# Designing a minibinder against a DUF4440 domain-containing protein

The surface covered by the binder was a face built mostly of β-strands, bordered by short loops, on a DUF4440 domain-containing protein from Pseudomonadota. A 67-residue helical minibinder lay across it, using its third and fourth helices. All structures and binding effects described here were computed, and none was measured.

Target sequence: MQLSFWHWAICAALIAAPVQAGQEVGDYRSLPKDLAAAATAYDLAQFKSNRPELERLLADDYTLAGSSGKNQTKAEYIADAVAPGSKTSYVAISQQVTKVWPGGAVLGGMVDAKGYNHGKAFSIRARFVDVWAKRNGQWQVIFTQVNEAP

Starting binder sequence: MEKLKKKIKKGKVTKKDAKKFVEVLEKEGNSDLAFALKQLVKYGSDKNINKIVEVFYKEYLEWKKEQ

Modelled complex:
């Protein structure tokens, strides 16, 4: 018995898919340049599971508060994000809210995301709010709230 | 604000307390911090309200030092 296996090399340069793939970063054009750079780097670090960047951009006392009330520390969040079989394959940020004040900011919105977490597929739509603080000259996320949305 | 500080320390902050804090921030002229707190209170679970208000109370104290 012979098994046939197909391999297709397809050019995916068409249609709206590149636009949706390009939504992994929020619109930060209205922010101070240093905060905009940090927020952009953080969105990319989350999408790409970039441990060095997540370590840099999350405060040591960071807390992620999920909709169930179950919280993660910085170490727990990063370990989950970079675990074998964890990957984000799609993310889209919309309905952004931003506020900036001396030494702090809130950057939030709606996120639609798909991927795998420890090898298990996920698909989520959630409202998030990141709280940022400037510490020792560096912008870092000190608190995130995530609530799953219908 | 002394009442809120004590509630934060005891872990007894409610959404009602957080909404009062938003009103204080608006009245004192920090509409940006008020807006930010309002977003987290609107979408936060009751289980996380004390932590949310604690984070914002610390930011409020830093802001007051600059007034």
């Amino acid at each position: 018995m012979q098994l046939s296996f197909w391999h297709w090399a397809i050019c995916a340069a068409l249609i709206a898919a590149p636009v949706q793939a390009g939504q992994e970063v929020g619109d930060y054009r209205s922010l101070p340049k240093d905060l905009a750079a940090a927020a952009t780097a953080y969105d990319l670090a989350q999408f790409k599971s970039n441990r060095p960047e997540l370590e840099r951009l999350l405060a040591d006392d960071y807390t992620l508060a999920g909709s169930s009330g179950k919280n993660q520390t910085k170490a727990e969040y990063i370990a989950d994000a970079v675990a074998p079989g964890s990957k984000t394959s799609y993310v889209a940020i919309s309905q952004q809210v931003t506020k900036v004040w001396p030494g702090g900011a809130v950057l939030g919105g709606m996120v639609d995301a798909k991927g795998y977490n420890h090898g298990k597929a996920f698909s989520i739509r959630a409202r998030f709010v990141d709280v940022w603080a400037k510490r020792n000259g560096q912008w870092q996320v000190i608190f995130t709230q995530v609530n799953e949305a219908p | 604000m002394e009442k809120l500080k004590k509630k934060i320390k005891k872990g007894k902050v409610t959404k009602k307390d957080a909404k009062k804090f938003v009103e204080v921030l608006e009245k004192e002229g920090n509409s940006d911090l008020a807006f930010a707190l309002k977003q987290l209170v609107k979408y936060g679970s009751d289980k996380n309200i004390n932590k949310i208000v604690e984070v914002f109370y610390k930011e409020y104290l830093e802001w007051k030092k600059e007034q």

Each variant was made from the best design so far and compared with it. Substitutions are always in the binder.

## The Val131 patch and Trp101

The first variant was F56K, in helix 4, where the phenylalanine had rested against the target's Val131. The calculation strongly disfavored it, and the starting design was kept. No reliable binding pose emerged. Lysine probably brought a charge into a nonpolar setting, disturbing either the interface or the binder's own packing.

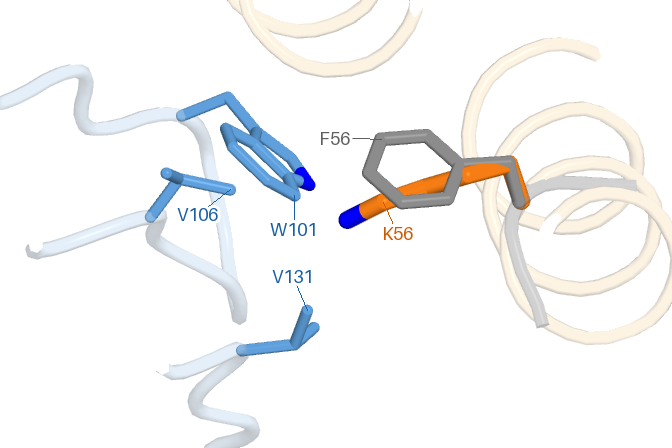
F56K overlaid on the earlier design's pose near Trp101, Val106 and Val131, with the old side chain in gray, the new one in orange and target residues in blue. These views use one predicted model apiece and draw its polar contacts as dashes; the text counts only contacts that most of the models share.

A36N replaced a helix 3 alanine that sat against the target's Trp101 and Val106. This variant came out behind in the prediction and was dropped. It too could not be placed with confidence. Asparagine is larger and more polar than alanine and less suited to a helix, so it may have fitted poorly in this particular design.

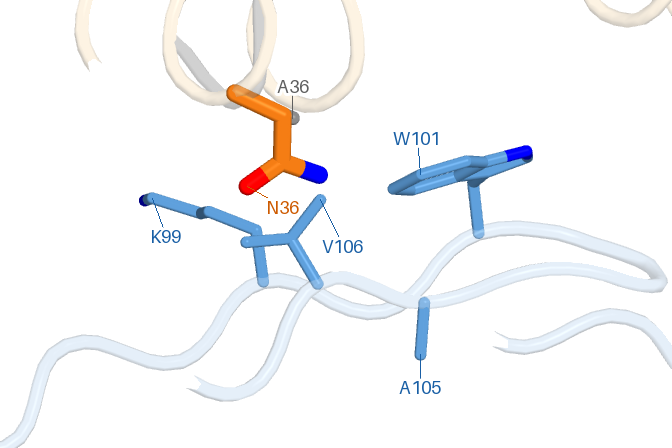
A36N overlaid on the earlier design's pose, beside the target's Lys99, Trp101 and Val106.

N30Q, L40M and E59L came together. Asn30, in a loop, had no consistent partner, and Glu59 only grazed the target's Gly103, Ala133 and Ile142. Leu40 lay on the target's Val129, Val131, Phe143 and Gln145, with a backbone hydrogen bond to Gln145. Predicted affinity increased, and all three substitutions were carried forward.

Gln30 just brushed Trp101, Met40 kept the leucine's packing partners without the hydrogen bond, and Leu59 settled against Trp101, Ala133 and Ile142. The binder's Ser45 also gained a hydrogen bond to the backbone of the target's Ser67, and its Glu62 a salt bridge to Arg135. Replacing a carboxylate with leucine beside nonpolar residues was a plausible source of the gain, though it was never tested alone.

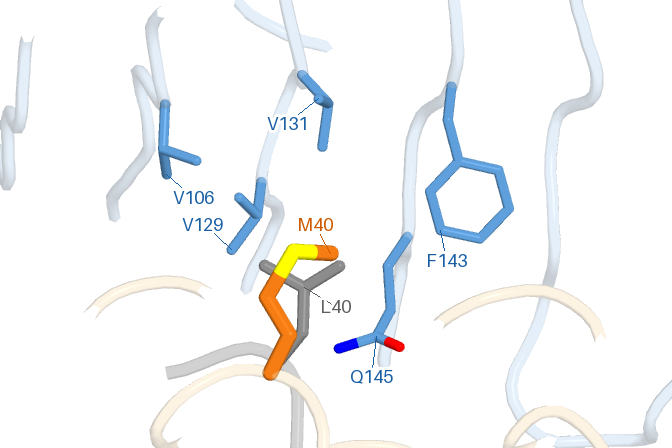
L40M among the target's Val129, Val131, Phe143 and Gln145.

## Helix 4 and the edge around Gly66

N48Q lengthened a side chain that was hydrogen-bonded to the backbone of the target's Gly66. The calculation strongly favored it, making this the best design so far. Gln48 formed hydrogen bonds to the backbones of the target's Ala65, Gly66 and Val146 and to Asn147, while lying against Gly66 and Ser67. The extra methylene apparently let the amide reach far enough to bridge two stretches of the target chain.

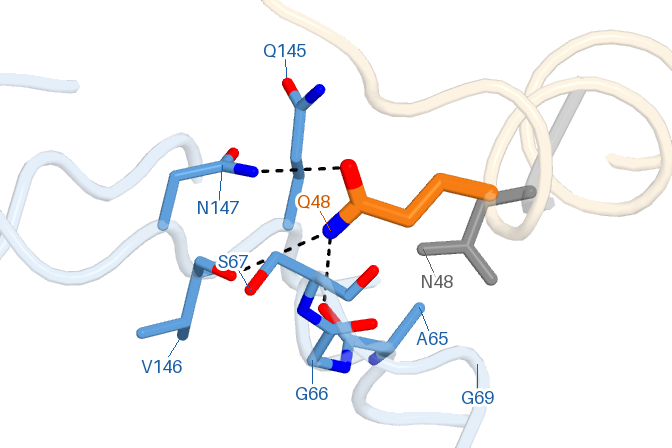
N48Q with the target's Ala65, Gly66, Ser67, Val146 and Asn147.

F56I altered a phenylalanine that by now only skimmed the target's Val106 and Val131. The substitution was predicted to stabilize the complex and was retained. Ile56 had no consistent target contact itself, but the binder's Phe35 and Gln39 now met Val97, and its Ile52 met Gln145. The benefit therefore seemed indirect, perhaps from a smaller nonpolar residue letting the helices settle differently. Together with F56K, this suggested that the position needed hydrophobicity but no aromatic ring.

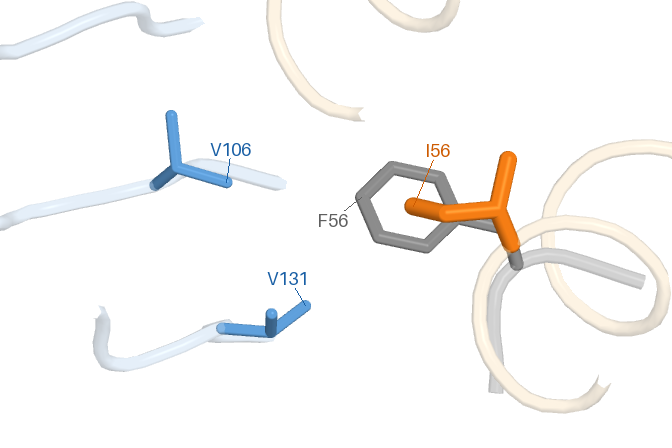
F56I near the target's Val106 and Val131.

Q48K exchanged the glutamine that linked the target's Ala65 and Gly66 with Val146 and Asn147. Predicted affinity decreased sharply, so Gln48 stayed. Lysine still hydrogen-bonded to Gly66 and Asn147, but the bonds to the Ala65 and Val146 backbones were gone, as was the hold of the binder's Ser45 on Ser67. An amide both donates and accepts hydrogen bonds, whereas lysine's ammonium group only donates, which probably explained why length alone was not enough.

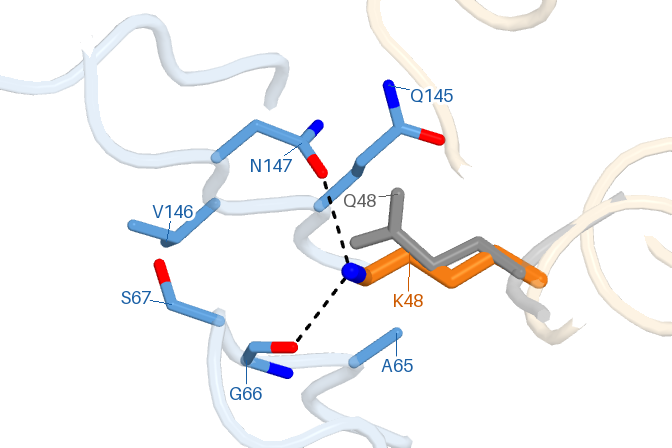
Q48K with the target's Ala65, Gly66, Ser67, Val146 and Asn147.

## Helix 3 and its neighbors across the strands

The next variant combined L33M, Y43Q and K51L. Leu33 had touched the target's Trp101, and Lys51 its Thr63 and Phe143. Tyr43 had leaned on Arg127 and made a backbone hydrogen bond to Asn147. The combination came out ahead in the prediction and became the best design so far.

Met33 stayed on Trp101, Gln43 kept the hydrogen bond but left Arg127, and Leu51 contacted only Phe143. The binder's Val55 picked up Val131 and Ile142, while the contacts with Val97 lapsed. Leucine may have suited the Phe143 ring better than lysine did, but the three contributions could not be separated.

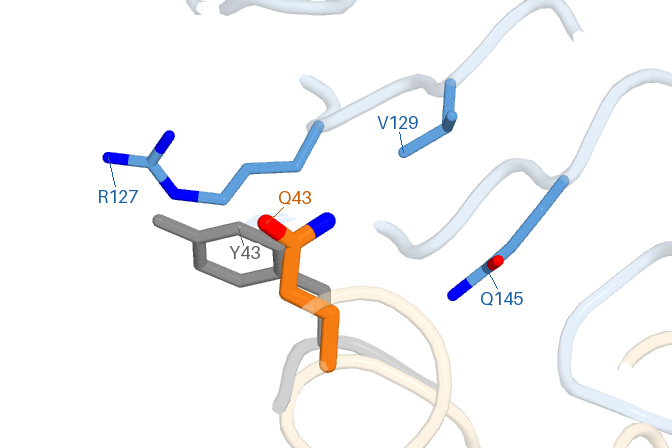
Y43Q beside the target's Arg127, Val129 and Gln145.

Q39M, S45T and Y57F followed. Neither Gln39 nor Tyr57 had a lasting target contact, while Ser45 touched the target's Ser67 and hydrogen-bonded to its backbone. Predicted affinity was essentially unchanged, and the set was not adopted. Met39 reached the target's Val97 and Val129, Thr45 behaved like the serine, and Phe57 stayed clear of the target. The contacts did not explain why the added packing brought no gain.

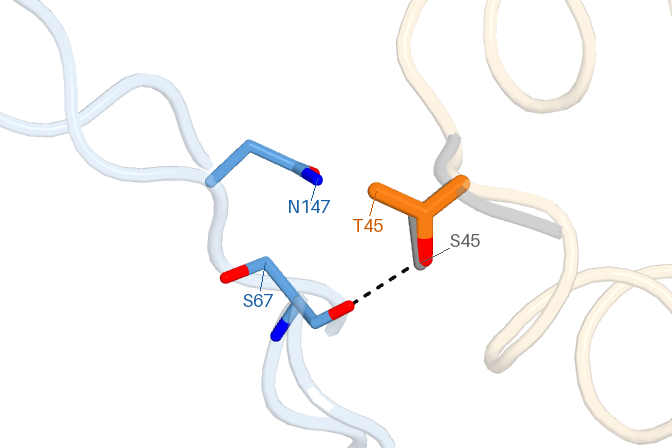
S45T near the target's Ser67 and Asn147.

Another variant carried M40K, K58R and E62Y. Met40 had covered the target's Val129, Val131 and Phe143 and by now had a backbone hydrogen bond to Gln145. Lys58 formed a salt bridge with the target's Asp61 while lying near the like charge of Arg135, with which Glu62 paired. By the model, this variant was much less likely to bind, and it was discarded. It yielded no dependable pose. A charge on the nonpolar patch was the likeliest cause, although losing the Glu62 salt bridge could have contributed.

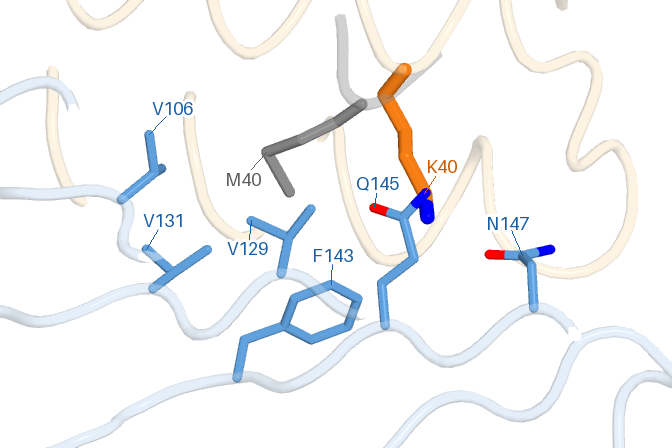
M40K overlaid on the earlier design's pose, with the target's Val129, Val131, Phe143 and Gln145.

Q39M was then tried alone, again replacing a glutamine with no regular partner. The calculation had no real preference, so Gln39 remained. Methionine once more lay on the target's Val97 and Val129, and the binder's Phe35 regained Val97. Extra coverage here seemed to be worth little.

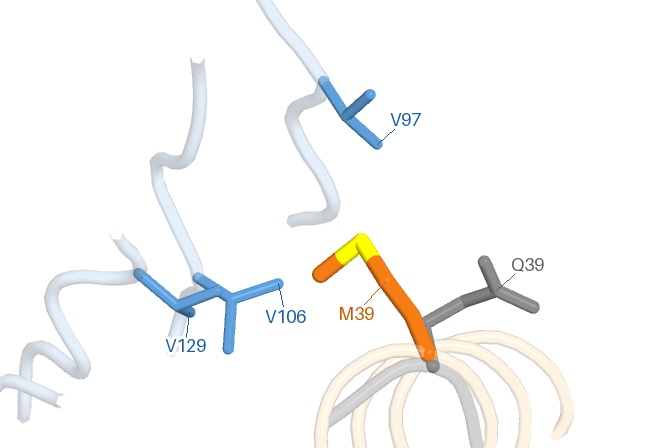
Q39M with the target's Val97, Val106 and Val129.

## The rim of the interface

Q30L, L59Q and E62R were introduced together. Gln30 had no stable target contact, Leu59 lay against the target's Trp101, Ala133 and Ile142, and Glu62 paired with Arg135. The variant came out level in the prediction and was not kept.

Leu30 found no partner. Gln59 gave up Ala133 and Ile142 but touched and hydrogen-bonded to Trp101, and Arg62 traded the salt bridge for a hydrogen bond to the backbone of the target's Lys134. The binder's Trp63 met Pro102, while its Lys58 parted from Asp61 and Arg135. Gains and losses may have canceled, suggesting that this corner accepted more than one arrangement.

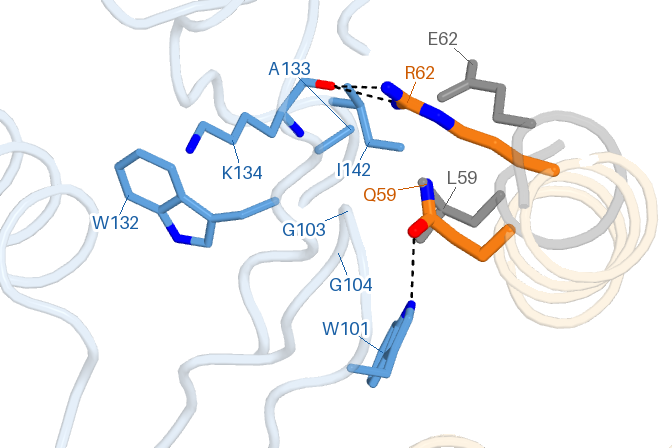
L59Q and E62R near the target's Trp101, Ala133, Lys134 and Ile142.

M33A, F35Y and S45T changed residues that touched the target's Trp101, Lys99 and Ser67, respectively. The predicted stability of the complex hardly moved, and none was carried forward. Each new residue kept its predecessor's partner, although the binder's Gln43 lost its bond to Asn147 and Leu59 left Trp101. Since even alanine reached Trp101, position 33 apparently did not require a long side chain.

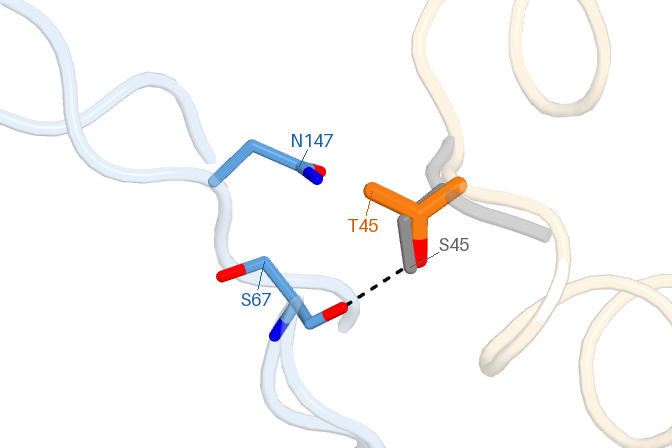
S45T, from the variant with M33A and F35Y, beside the target's Ser67 and Asn147.

L25I involved a helix 2 leucine with no persistent contact with the target. It made no appreciable difference to predicted affinity, and leucine was retained. Ile25 also stayed out of the interface, with small shifts elsewhere, such as the binder's Gln30 touching Trp101. A conservative exchange away from the target presumably had little to alter.

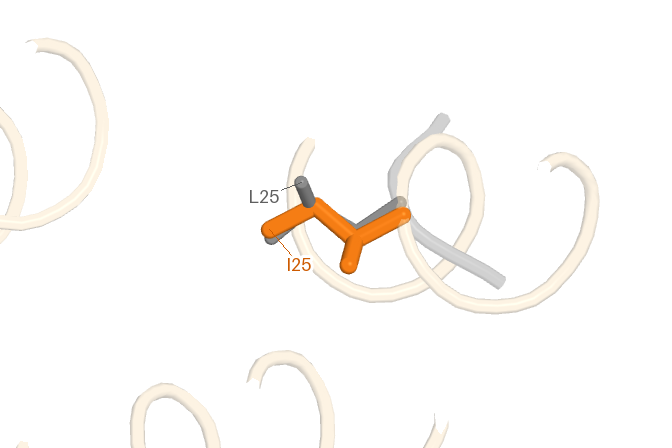
L25I, with no target residue close enough to be drawn.

S45T was next made by itself, at the loop serine that bonded to the backbone of the target's Ser67. The calculation neither favored nor disfavored it, and Ser45 stayed. Threonine preserved both the hydrogen bond and the packing, probably because it offered the same hydroxyl and its methyl group was easily accommodated.

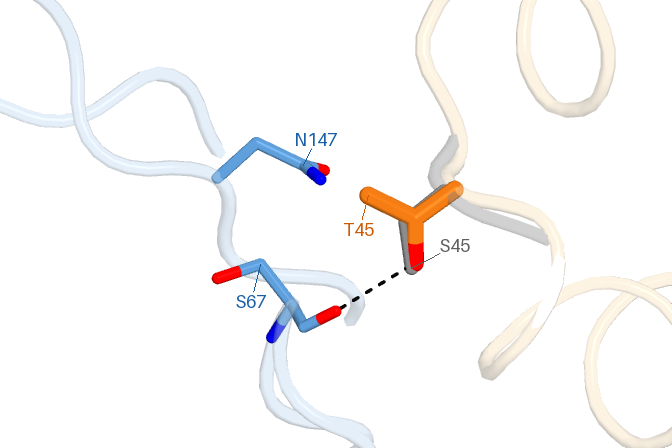
S45T as a single substitution, with the target's Ser67 and Asn147.

## The strand face from Lys99 to Phe143

A36D, V55A and K65A formed the next variant. Ala36 had touched the target's Trp101 and Val106, and Val55 its Val131, Ile142 and Phe143, while Lys65 had no regular contact. The result was roughly a tie in the prediction, so the best design so far stood.

Asp36 lay against the target's Lys99 and Val106, and the binder's Asp32 lost its salt bridge to that lysine. Ala55 retained only Phe143 and the binder's Ala65 made no contact, but Leu51 gained the target's Ala65 and Asn71. Given the earlier A36N result, a polar residue at position 36 was evidently not always costly. The nearby positive charge of Lys99 may have helped aspartate, but the accompanying substitutions and the changed background left this uncertain.

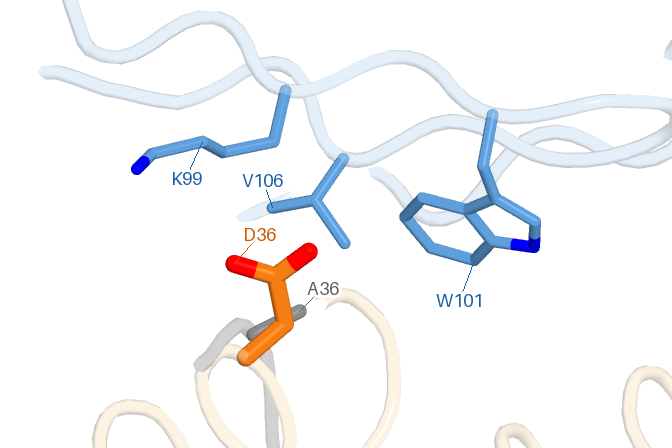
A36D among the target's Lys99, Trp101 and Val106.

Q43R replaced a glutamine whose contact was a backbone hydrogen bond to the target's Asn147. Predicted affinity held about steady, and the substitution was not adopted. Arg43 kept that bond and lay against the target's Arg127 despite their like charges, while the binder's Gln48 lost its bond to Gly66. The Asn147 bond had now appeared with tyrosine, glutamine and arginine, suggesting that the side chain mattered little.

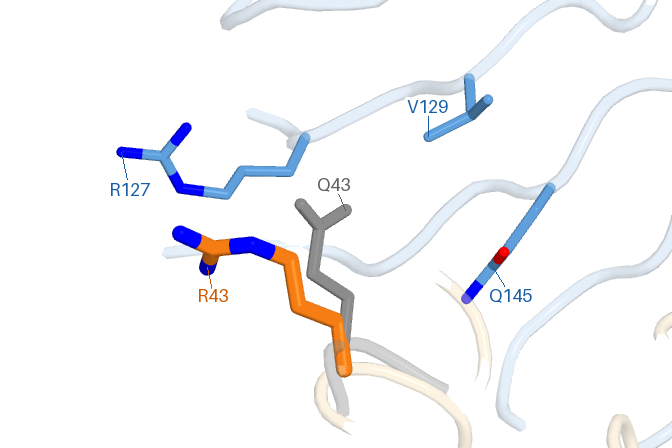
Q43R beside the target's Arg127, Val129 and Gln145.

M40K was made alone, removing the methionine that lay over the target's Val129, Val131 and Phe143. It was predicted to destabilize the complex severely, and Met40 was kept. Again no credible pose was found. This substitution was thus enough to account for the earlier result with K58R and E62Y, most likely because it forced a charge against nonpolar side chains.

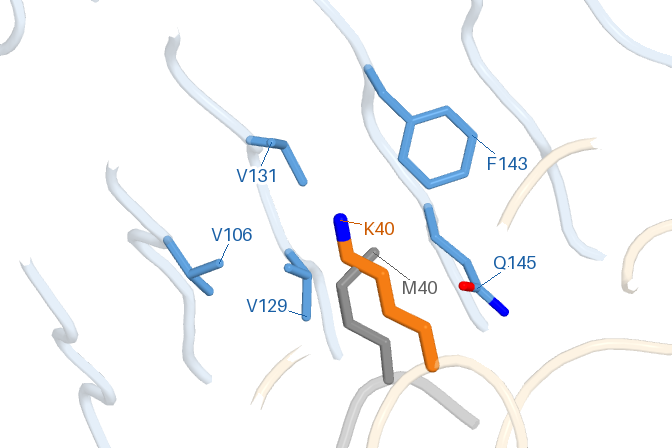
M40K alone, overlaid on the earlier design's pose, with the target's Val129, Val131 and Phe143.

## What the surface favored

The best design overall carried N30Q, L33M, L40M, Y43Q, N48Q, K51L, F56I and E59L. It came out far ahead of the starting design in the prediction, with a confidently modelled interface.

Final binder sequence: MEKLKKKIKKGKVTKKDAKKFVEVLEKEGQSDMAFALKQMVKQGSDKQINLIVEVIYKLYLEWKKEQ

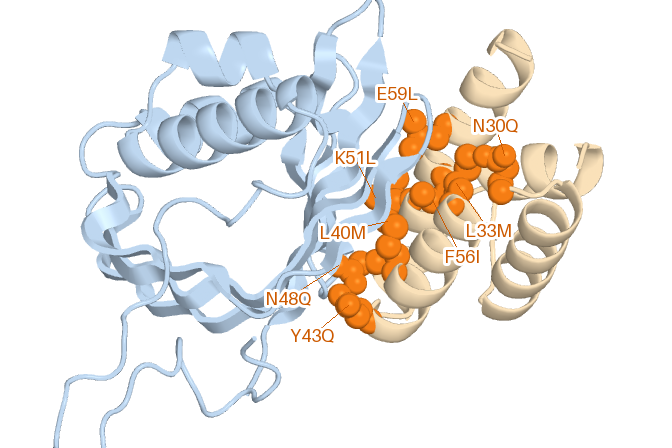
The final complex, with the target in pale blue, the binder in pale orange and side chains that differ from the start as orange spheres.

The predictions favored a nonpolar center on the target's Val129, Val131 and Phe143, covered by methionine or leucine at binder position 40 and flanked by aliphatic residues at 51, 52 and 55. Beside it, they favored glutamine at position 48, bridging the target's Ala65 and Gly66 with Val146 and Asn147, supported by a serine or threonine at 45. Isoleucine was preferred to phenylalanine at 56, apparently for indirect reasons.

The margins were more forgiving. The binder's Met33, Ala36 and Leu59 covered the target's Trp101, and its Asp32, Lys58 and Glu62 formed salt bridges, but variants that altered these contacts often left predicted affinity unchanged, as did extra packing from position 39. The substitutions to avoid, by the model, were lysine at 40, 48 or 56 and, on the evidence of the starting design, asparagine at 36.